# Fitting a nanobody to an acidic stretch of a Roseospira phage protein

How does a binder grip a surface where acidic side chains, nonpolar side chains and exposed backbone lie side by side? Polar groups that lose their water need new partners, while nonpolar ones need a matching shape. This is the problem posed by the target, a phage protein from Roseospira.

The target sequence: MGWDDVADALAVTCRDHFGRPVTVQTLDPETGAIGAPYEIVAIFDRPAHPVDAGNSVAVSDSRPCLWLRLADCLVEPESGDRITIDGVPWTVAEKVEDGAGNARLYLHEG

The starting nanobody: QVQLQESGGGLVQAGGSLRLSCAASGNISSIPNLGWYRQAPGKEREFVAAINLLGRTLYADSVKGRFTISRDNAKNTVYLQMNSLKPEDTAVYYCASASRKYWGQGTQVTVSS

A model of the two together, with the target as the first chain:
């Protein structure tokens, strides 16, 4: 078992323990057509409210983000695609892959 | 560094069936999920079906109930079983990765009325 297999096993374990169901709908960039929705399990990280974070303390990355395994995606989400979490719609602003088969999707509400 | 090769296209009468295959080779550890798209003459390419490593599937509404996607992980091959074919299914069918970064060359499916 190589390092990539161990890293993926850890990713699966994290997904299963910390993840929640989310609905993914990818858009056709040429037509704007919304693809059929499907559900995956992903880890939603919503940073603390600004009041709870205090005044001038630097927070290196406070954007809401969704961590997921790319292997779970039927069509990989990209900027502009829609994610629904607990009935709340989000739009993918940015996708950052970790090179180990996972990605963070930075989200904005709406 | 990933190659996708489609096969199984051809001419069939309406109501008939075809099975398409997509074989993946190269650095396939970086391409876990595959899907099918199609492009009819004069139309934009559209999504048909996709499958992930766990066997979950997604279908376009236009093909639900008629097409079945499956995979054989030992062969790194994904299949599209197309039943109850209609003339509007006539298109070039492409295999692609879930990232839509890697595409096959396409296989022609023609459904005569």
């Amino acid at each position: 078992m190589g390092w990539d297999d161990v890293a993926d096993a850890l990713a699966v374990t994290c997904r299963d323990h910390f993840g929640r169901p989310v609905t993914v709908q990818t858009l056709d960039p040429e037509t704007g057509a919304i693809g059929a929705p499907y559900e995956i399990v992903a880890i939603f990280d919503r940073p603390a409210h600004p009041v709870d974070a205090g005044n001038s303390v630097a927070v290196s990355d406070s954007r809401p983000c969704l961590w997921l395994r790319l292997a779970d995606c039927l069509v990989e989400p990209e900027s502009g695609d829609r994610i629904t979490i607990d009935g709340v719609p989000w739009t993918v602003a940015e996708k950052v892959e970790d090179g180990a088969g996972n990605a963070r999707l930075y989200l904005h509400e709406g | 560094q990933v190659q996708l090769q489609e096969s199984g296209g051809g001419l069939v009468q309406a109501g008939g069936s075809l099975r398409l295959s997509c074989a993946a080779s190269g650095n396939i550890s970086s391409i876990p999920n595959l899907g099918w798209y199609r492009q009819a003459p004069g139309k934009e390419r559209e999504f048909v079906a996709a499958i992930n490593l766990l066997g979950r599937t997604l279908y376009a509404d236009s093909v639900k109930g008629r097409f079945t996607i499956s995979r054989d992980n030992a062969k790194n091959t994904v299949y599209l079983q197309m039943n109850s074919l209609k003339p509007e299914d006539t298109a070039v069918y492409y295999c692609a990765s879930a990232s839509r970064k890697y595409w096959g060359q396409g296989t022609q499916v023609t459904v005569s009325s």

All structures and binding effects here are computed estimates that no experiment has checked. Residues are numbered sequentially along each chain, without an antibody scheme, and every substitution is in the binder. The parent is the best design so far.

## Where CDR2 and CDR3 meet the target

What does p.Leu58Val do in CDR2? The modelled interface deteriorates sharply. Leu58 rests against target Ala36, Tyr38 and Leu74, whereas the mutant cannot be placed reliably on the target. Valine is also nonpolar, but may be too short to reach this patch.

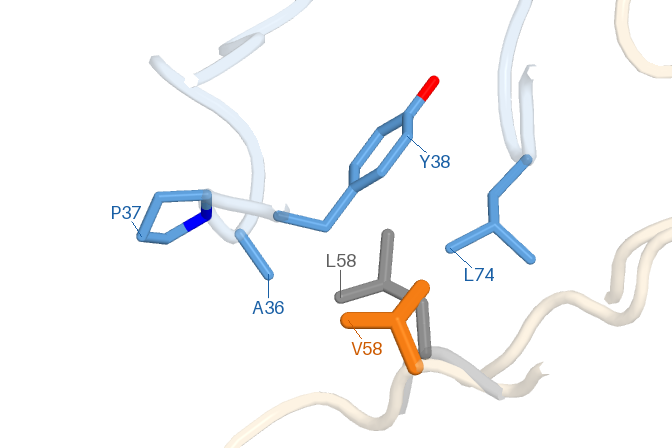
The p.Leu58Val site, with the old side chain gray, the new one orange and target Ala36, Pro37, Tyr38 and Leu74 blue. The close-ups each come from a single predicted structure, whose polar contacts are dashed; only those that persist from model to model count as bonds in the text.

How does p.Ser99His fare in CDR3? It is expected to hurt greatly. Ser99 only grazes target Glu76, yet histidine leaves no dependable binding pose. So light a contact does not explain the loss, though a ring might crowd the loop.

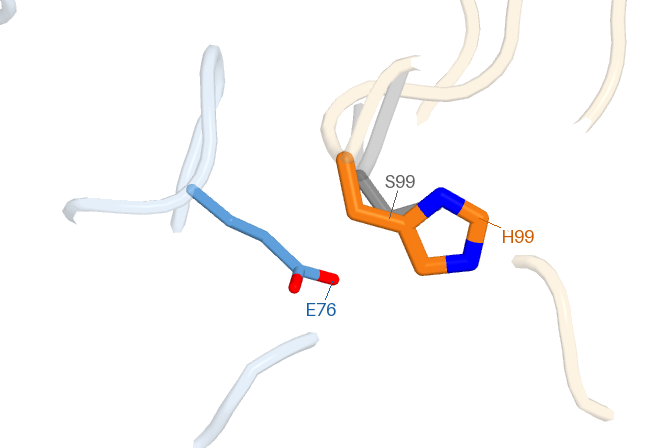
The p.Ser99His mutant, overlaid on the parent's pose beside target Glu76.

What follows from p.Asn52Ile in CDR2? The mutant underperforms badly in silico. Asn52 hydrogen-bonds to the backbone of target Asp72 and lies against Leu74. Isoleucine's side chain cannot make that bond, which may be why no convincing complex emerges.

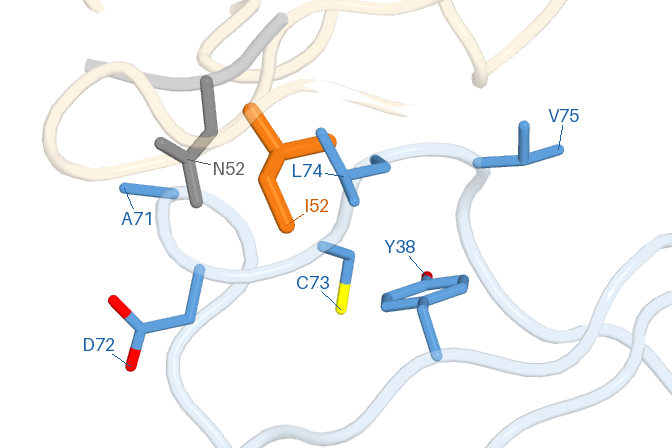
The p.Asn52Ile mutant on the parent's pose, near target Tyr38, Asp72 and Leu74.

And p.Leu58Met in CDR2 together with p.Ser99Gly in CDR3? The pair is expected to reduce affinity severely, and its placement is uncertain. Methionine puts a more flexible chain where leucine meets target Tyr38 and Leu74, while glycine may loosen the loop beside target Glu76. Either or both could be responsible.

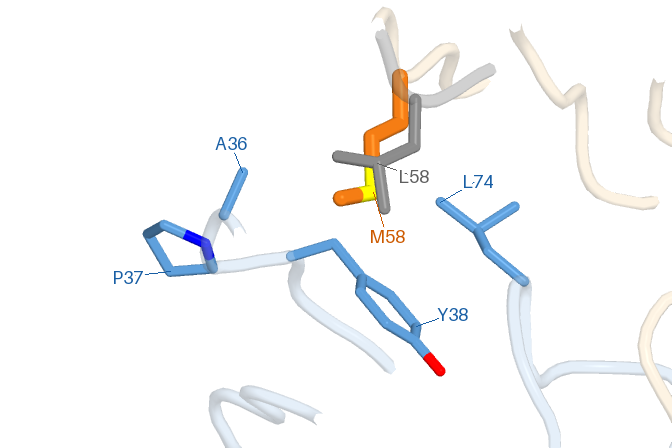
The p.Leu58Met substitution with target Ala36, Pro37, Tyr38 and Leu74.

## Along the target's exposed backbone

What happens with p.Asn33Arg in CDR1? The modelled interface deteriorates. Asn33 hydrogen-bonds to the backbone of target Ala71 and Cys73, and the mutant has no well-defined pose. Although a positive charge might suit an acidic target, arginine is probably too large here.

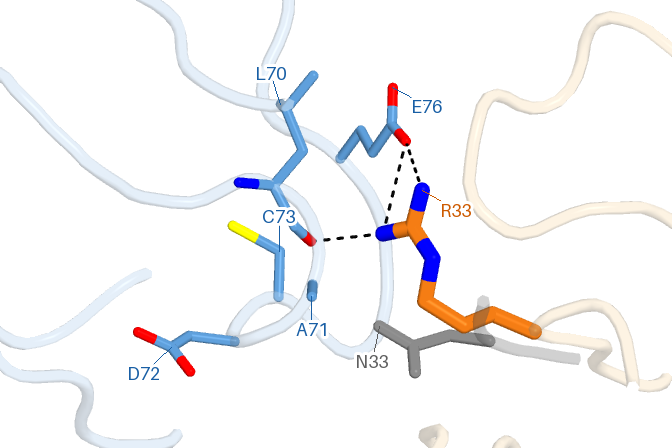
The p.Asn33Arg substitution beside target Leu70 to Cys73 and Glu76.

Does p.Arg56Gln in CDR2 make a difference? It performs about the same in silico, so the parent stays. Glutamine keeps arginine's hydrogen bond to the backbone of target Glu39, though binder Leu58 loses contact with target Leu74. The positive charge appears dispensable.

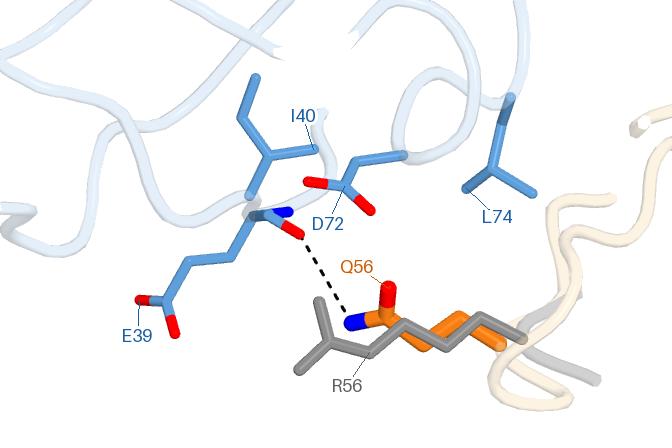
The p.Arg56Gln substitution near target Glu39, Ile40, Asp72 and Leu74.

What is the effect of p.Ala98His in CDR3? A large drop in affinity is expected. Ala98 forms a main-chain hydrogen bond with the backbone of target Glu76, while the mutant finds no reliable placement. Such a close approach may leave little room for a ring.

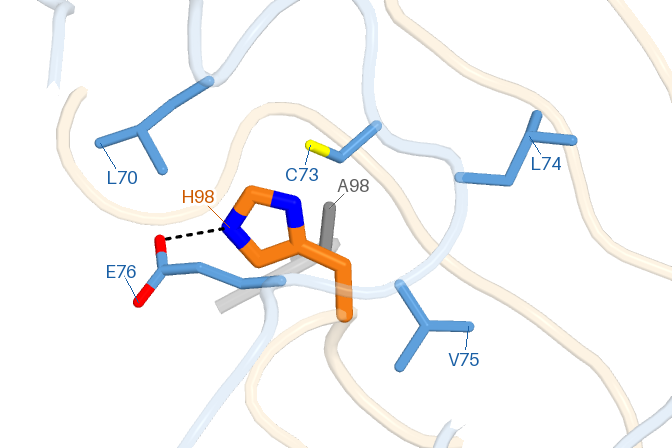
The p.Ala98His substitution with target Leu70 and Cys73 to Glu76.

How does CDR1 respond to p.Asn33Asp? The modelled interface deteriorates drastically, leaving no credible pose. Aspartate has nearly asparagine's shape, but lacks its hydrogen-bond donor and carries a negative charge. It is probably a poor partner for the backbone carbonyls of target Ala71 and Cys73.

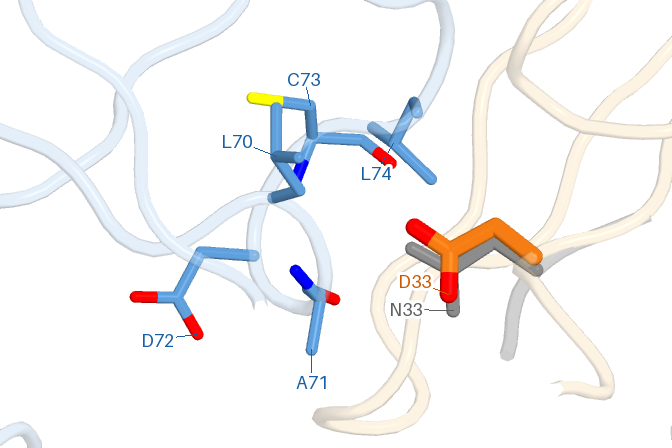
The p.Asn33Asp mutant on the parent's pose, alongside target Leu70 to Leu74.

What about reversing a CDR3 charge with p.Arg100Glu? This is expected to hurt severely. Arg100 leans on target Val75 and hydrogen-bonds to the Glu76 backbone, but the mutant's contacts cannot be established. Glutamate may both forfeit that bond and repel target Glu76, Glu78 and Asp81.

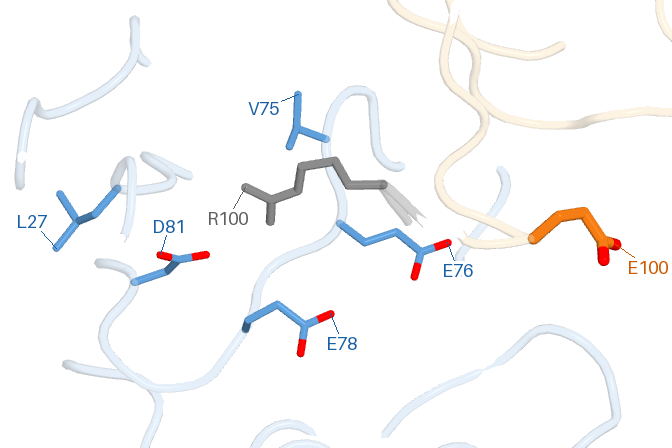
The p.Arg100Glu mutant on the parent's pose, near target Val75, Glu76, Glu78 and Asp81.

## Around the target's helical turn

What does p.Leu54Pro do in CDR2? The modelled interface improves, and this mutant becomes the parent. Leucine brushes target Asp72, and proline lightly touches both Ala71 and Asp72. Nearby, binder Asn52 gains packing against target Asp72, and binder Leu53 against target Ala71. Framework Glu44 also no longer sits close to the like-charged target Glu30. Proline restricts the backbone, so it may hold CDR2 in a shape that seats its neighbors better.

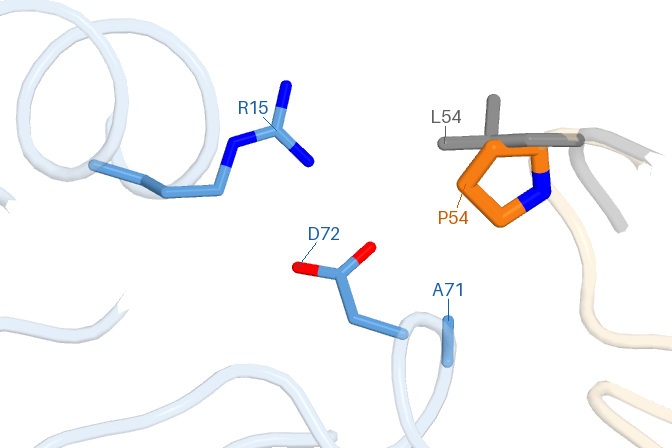
The p.Leu54Pro substitution with target Arg15, Ala71 and Asp72.

How does p.Ala98Asn in CDR3 compare with this parent? It underperforms in silico. Asparagine retains the main-chain bond to target Glu76, packs against that residue and adds hydrogen bonds to the Leu70 and Cys73 backbone. However, binder Asn33 loses its own bond to target Leu70, and binder Asn52 its packing against target Asp72. The larger side chain may make its contacts at their expense.

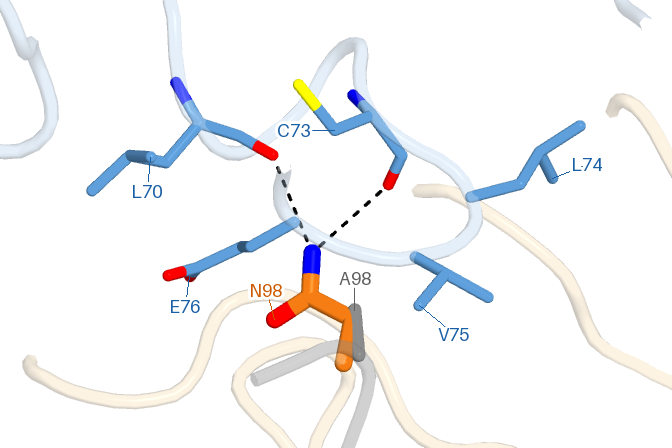
The p.Ala98Asn substitution beside target Leu70 and Cys73 to Glu76.

What comes of p.Pro54Phe in CDR2? It is expected to reduce affinity. Phenylalanine presses against target Ala71, which proline only skims, and framework Arg45 gains a salt bridge to target Glu30. Yet binder Asn33 loses its bond to target Leu70 and its packing against Ala71, while binder Asn52 loses packing against target Asp72. This again suggests that proline helps to position other residues.

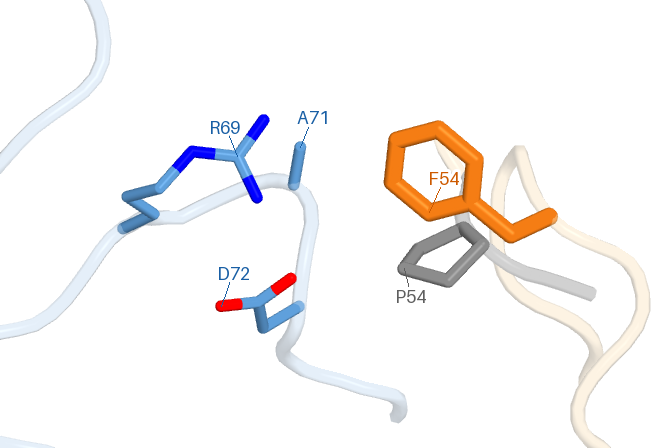
The p.Pro54Phe substitution near target Arg69, Ala71 and Asp72.

Where does p.Asn33Gln in CDR1 lead? Predicted affinity is essentially unchanged, and the substitution is not kept. Glutamine still bonds to the backbone of target Leu70 and Cys73 and touches Ala71, but no longer hydrogen-bonds to it. Binder Arg100 gains a bond to the target Leu27 backbone, while binder Lys101 loses its salt bridge to target Glu97. A neutral amide seems to be what counts at position 33.

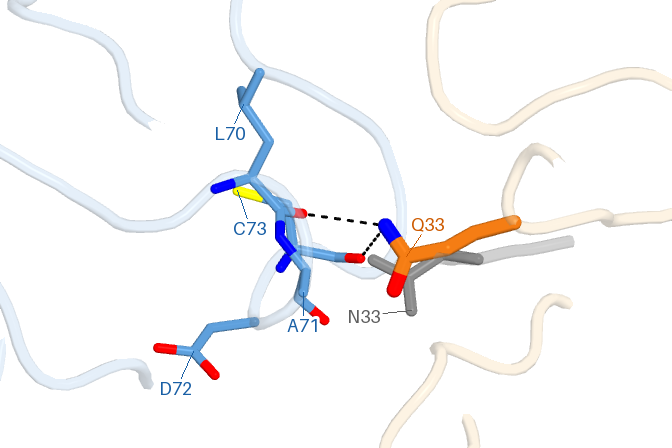
The p.Asn33Gln substitution alongside target Leu70 to Cys73.

And p.Asn33Val at the same position? The mutant underperforms by a wide margin in silico and has no trustworthy pose. Valine's nonpolar side chain cannot replace the bonds to the backbone of target Leu70, Ala71 and Cys73, which likely explains the loss.

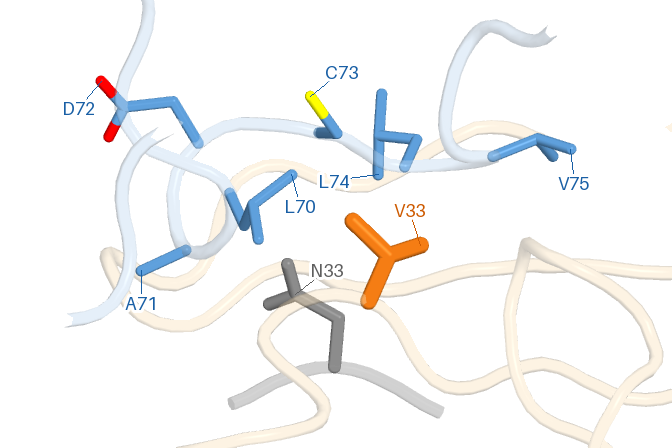
The p.Asn33Val mutant on the parent's pose, with target Leu70 to Val75.

How does p.Asn52Trp fare in CDR2? The modelled interface deteriorates steeply. In the parent, Asn52 bonds to the target Asp72 backbone and nestles against Asp72 and Leu74. The mutant cannot be positioned with confidence, suggesting that tryptophan, like isoleucine, is a poor stand-in for a compact amide.

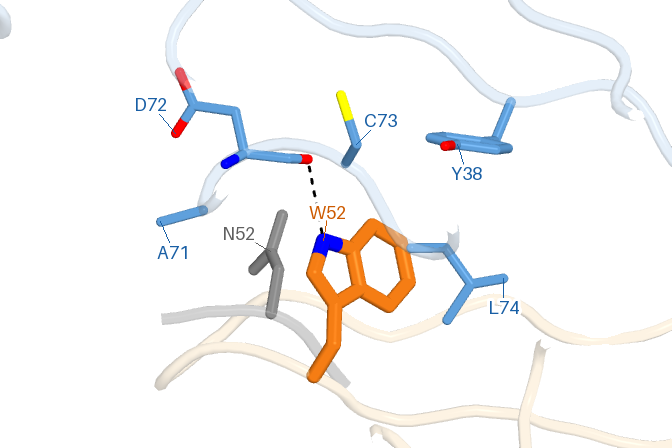
The p.Asn52Trp substitution near target Tyr38 and Ala71 to Leu74.

## The interface rim and CDR3

What is the effect of p.Gly55Arg in CDR2? It is expected to enhance affinity and is carried forward. Neither glycine nor arginine touches the target consistently, so contacts do not explain the gain. Longer-range attraction to the acidic surface is one possibility.

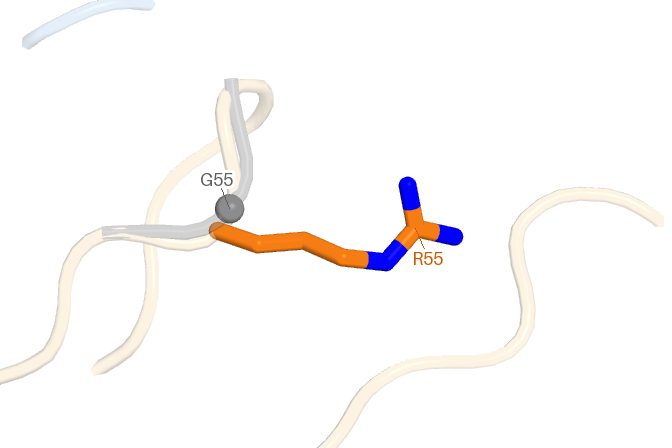
The p.Gly55Arg substitution, with no target residue near enough to draw.

What happens when p.Ile28Thr in CDR1 accompanies p.Arg56Ser in CDR2? The mutant outperforms the parent in silico and replaces it. Position 28 has no steady target contact before or after. Arg56 grazes target Glu39 and Leu74, and serine grazes only Leu74. Meanwhile, binder Pro32 gains packing against target Leu70 and Ala71. CDR1 may settle closer, but neither substitution can be credited alone.

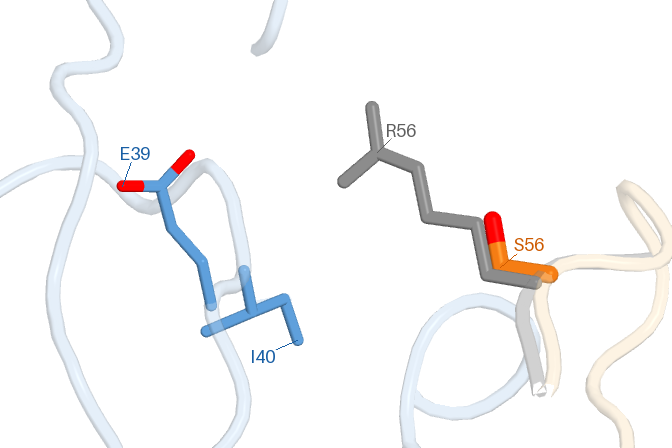
The p.Arg56Ser substitution beside target Glu39 and Ile40.

How does CDR3 respond to p.Ala98Ile with p.Ser99Asn? The pair is expected to hurt greatly. The parent's Ala98 bonds to the target Glu76 backbone and its Ser99 skims target Glu76 and Glu78, whereas the mutant has no reliable pose. Crowding is plausible, though the two effects cannot be separated.

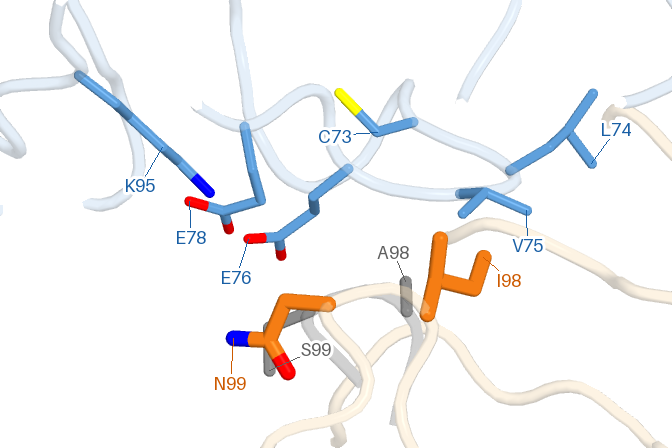
The p.Ala98Ile and p.Ser99Asn mutant on the parent's pose, near target Cys73 to Glu76, Glu78 and Lys95.

## The whole interface

The best design carries p.Ile28Thr, p.Leu54Pro, p.Gly55Arg and p.Arg56Ser. It far outperforms the starting nanobody in silico, although its interface is predicted with only moderate confidence.

Its sequence: QVQLQESGGGLVQAGGSLRLSCAASGNTSSIPNLGWYRQAPGKEREFVAAINLPRSTLYADSVKGRFTISRDNAKNTVYLQMNSLKPEDTAVYYCASASRKYWGQGTQVTVSS

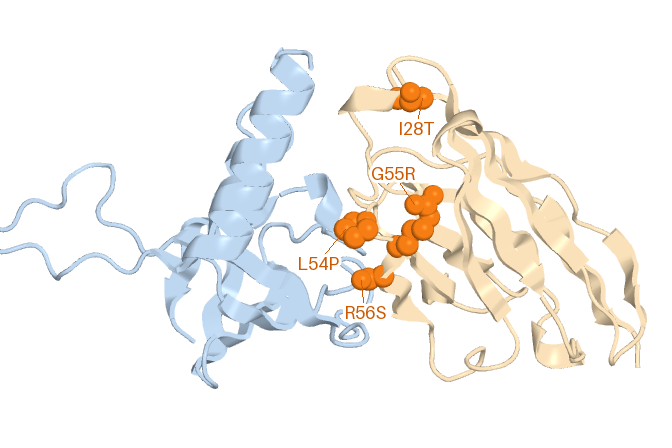
The whole final complex, with the target pale blue, the binder pale orange and the side chains that differ from the start as orange spheres.

What does this target want from a binder? The predictions favor neutral amides facing its backbone from Leu70 to Cys73: asparagine or glutamine at binder position 33, and asparagine at 52. They also favor nonpolar cover for target Tyr38, Leu74 and Val75. Binder Leu58 supplies part of it, along with Phe47 and Ala50, which are not varied here.

In CDR3, the models prefer a small alanine at 98 against the target Glu76 backbone, serine at 99 and arginine at 100. In the best design, binder Arg100 and Lys101 form salt bridges to target Asp81 and Glu97, respectively. The predicted gains come from the rim, through proline at 54, arginine at 55 and the pairing of Thr28 with Ser56.

The predictions argue against charged or nonpolar replacements at 33, hydrophobic ones at 52, a shorter side chain at 58, extra bulk at 98 or 99 and an acid at 100. They also disfavor new contacts that come at the cost of those made by binder Asn33 and Asn52.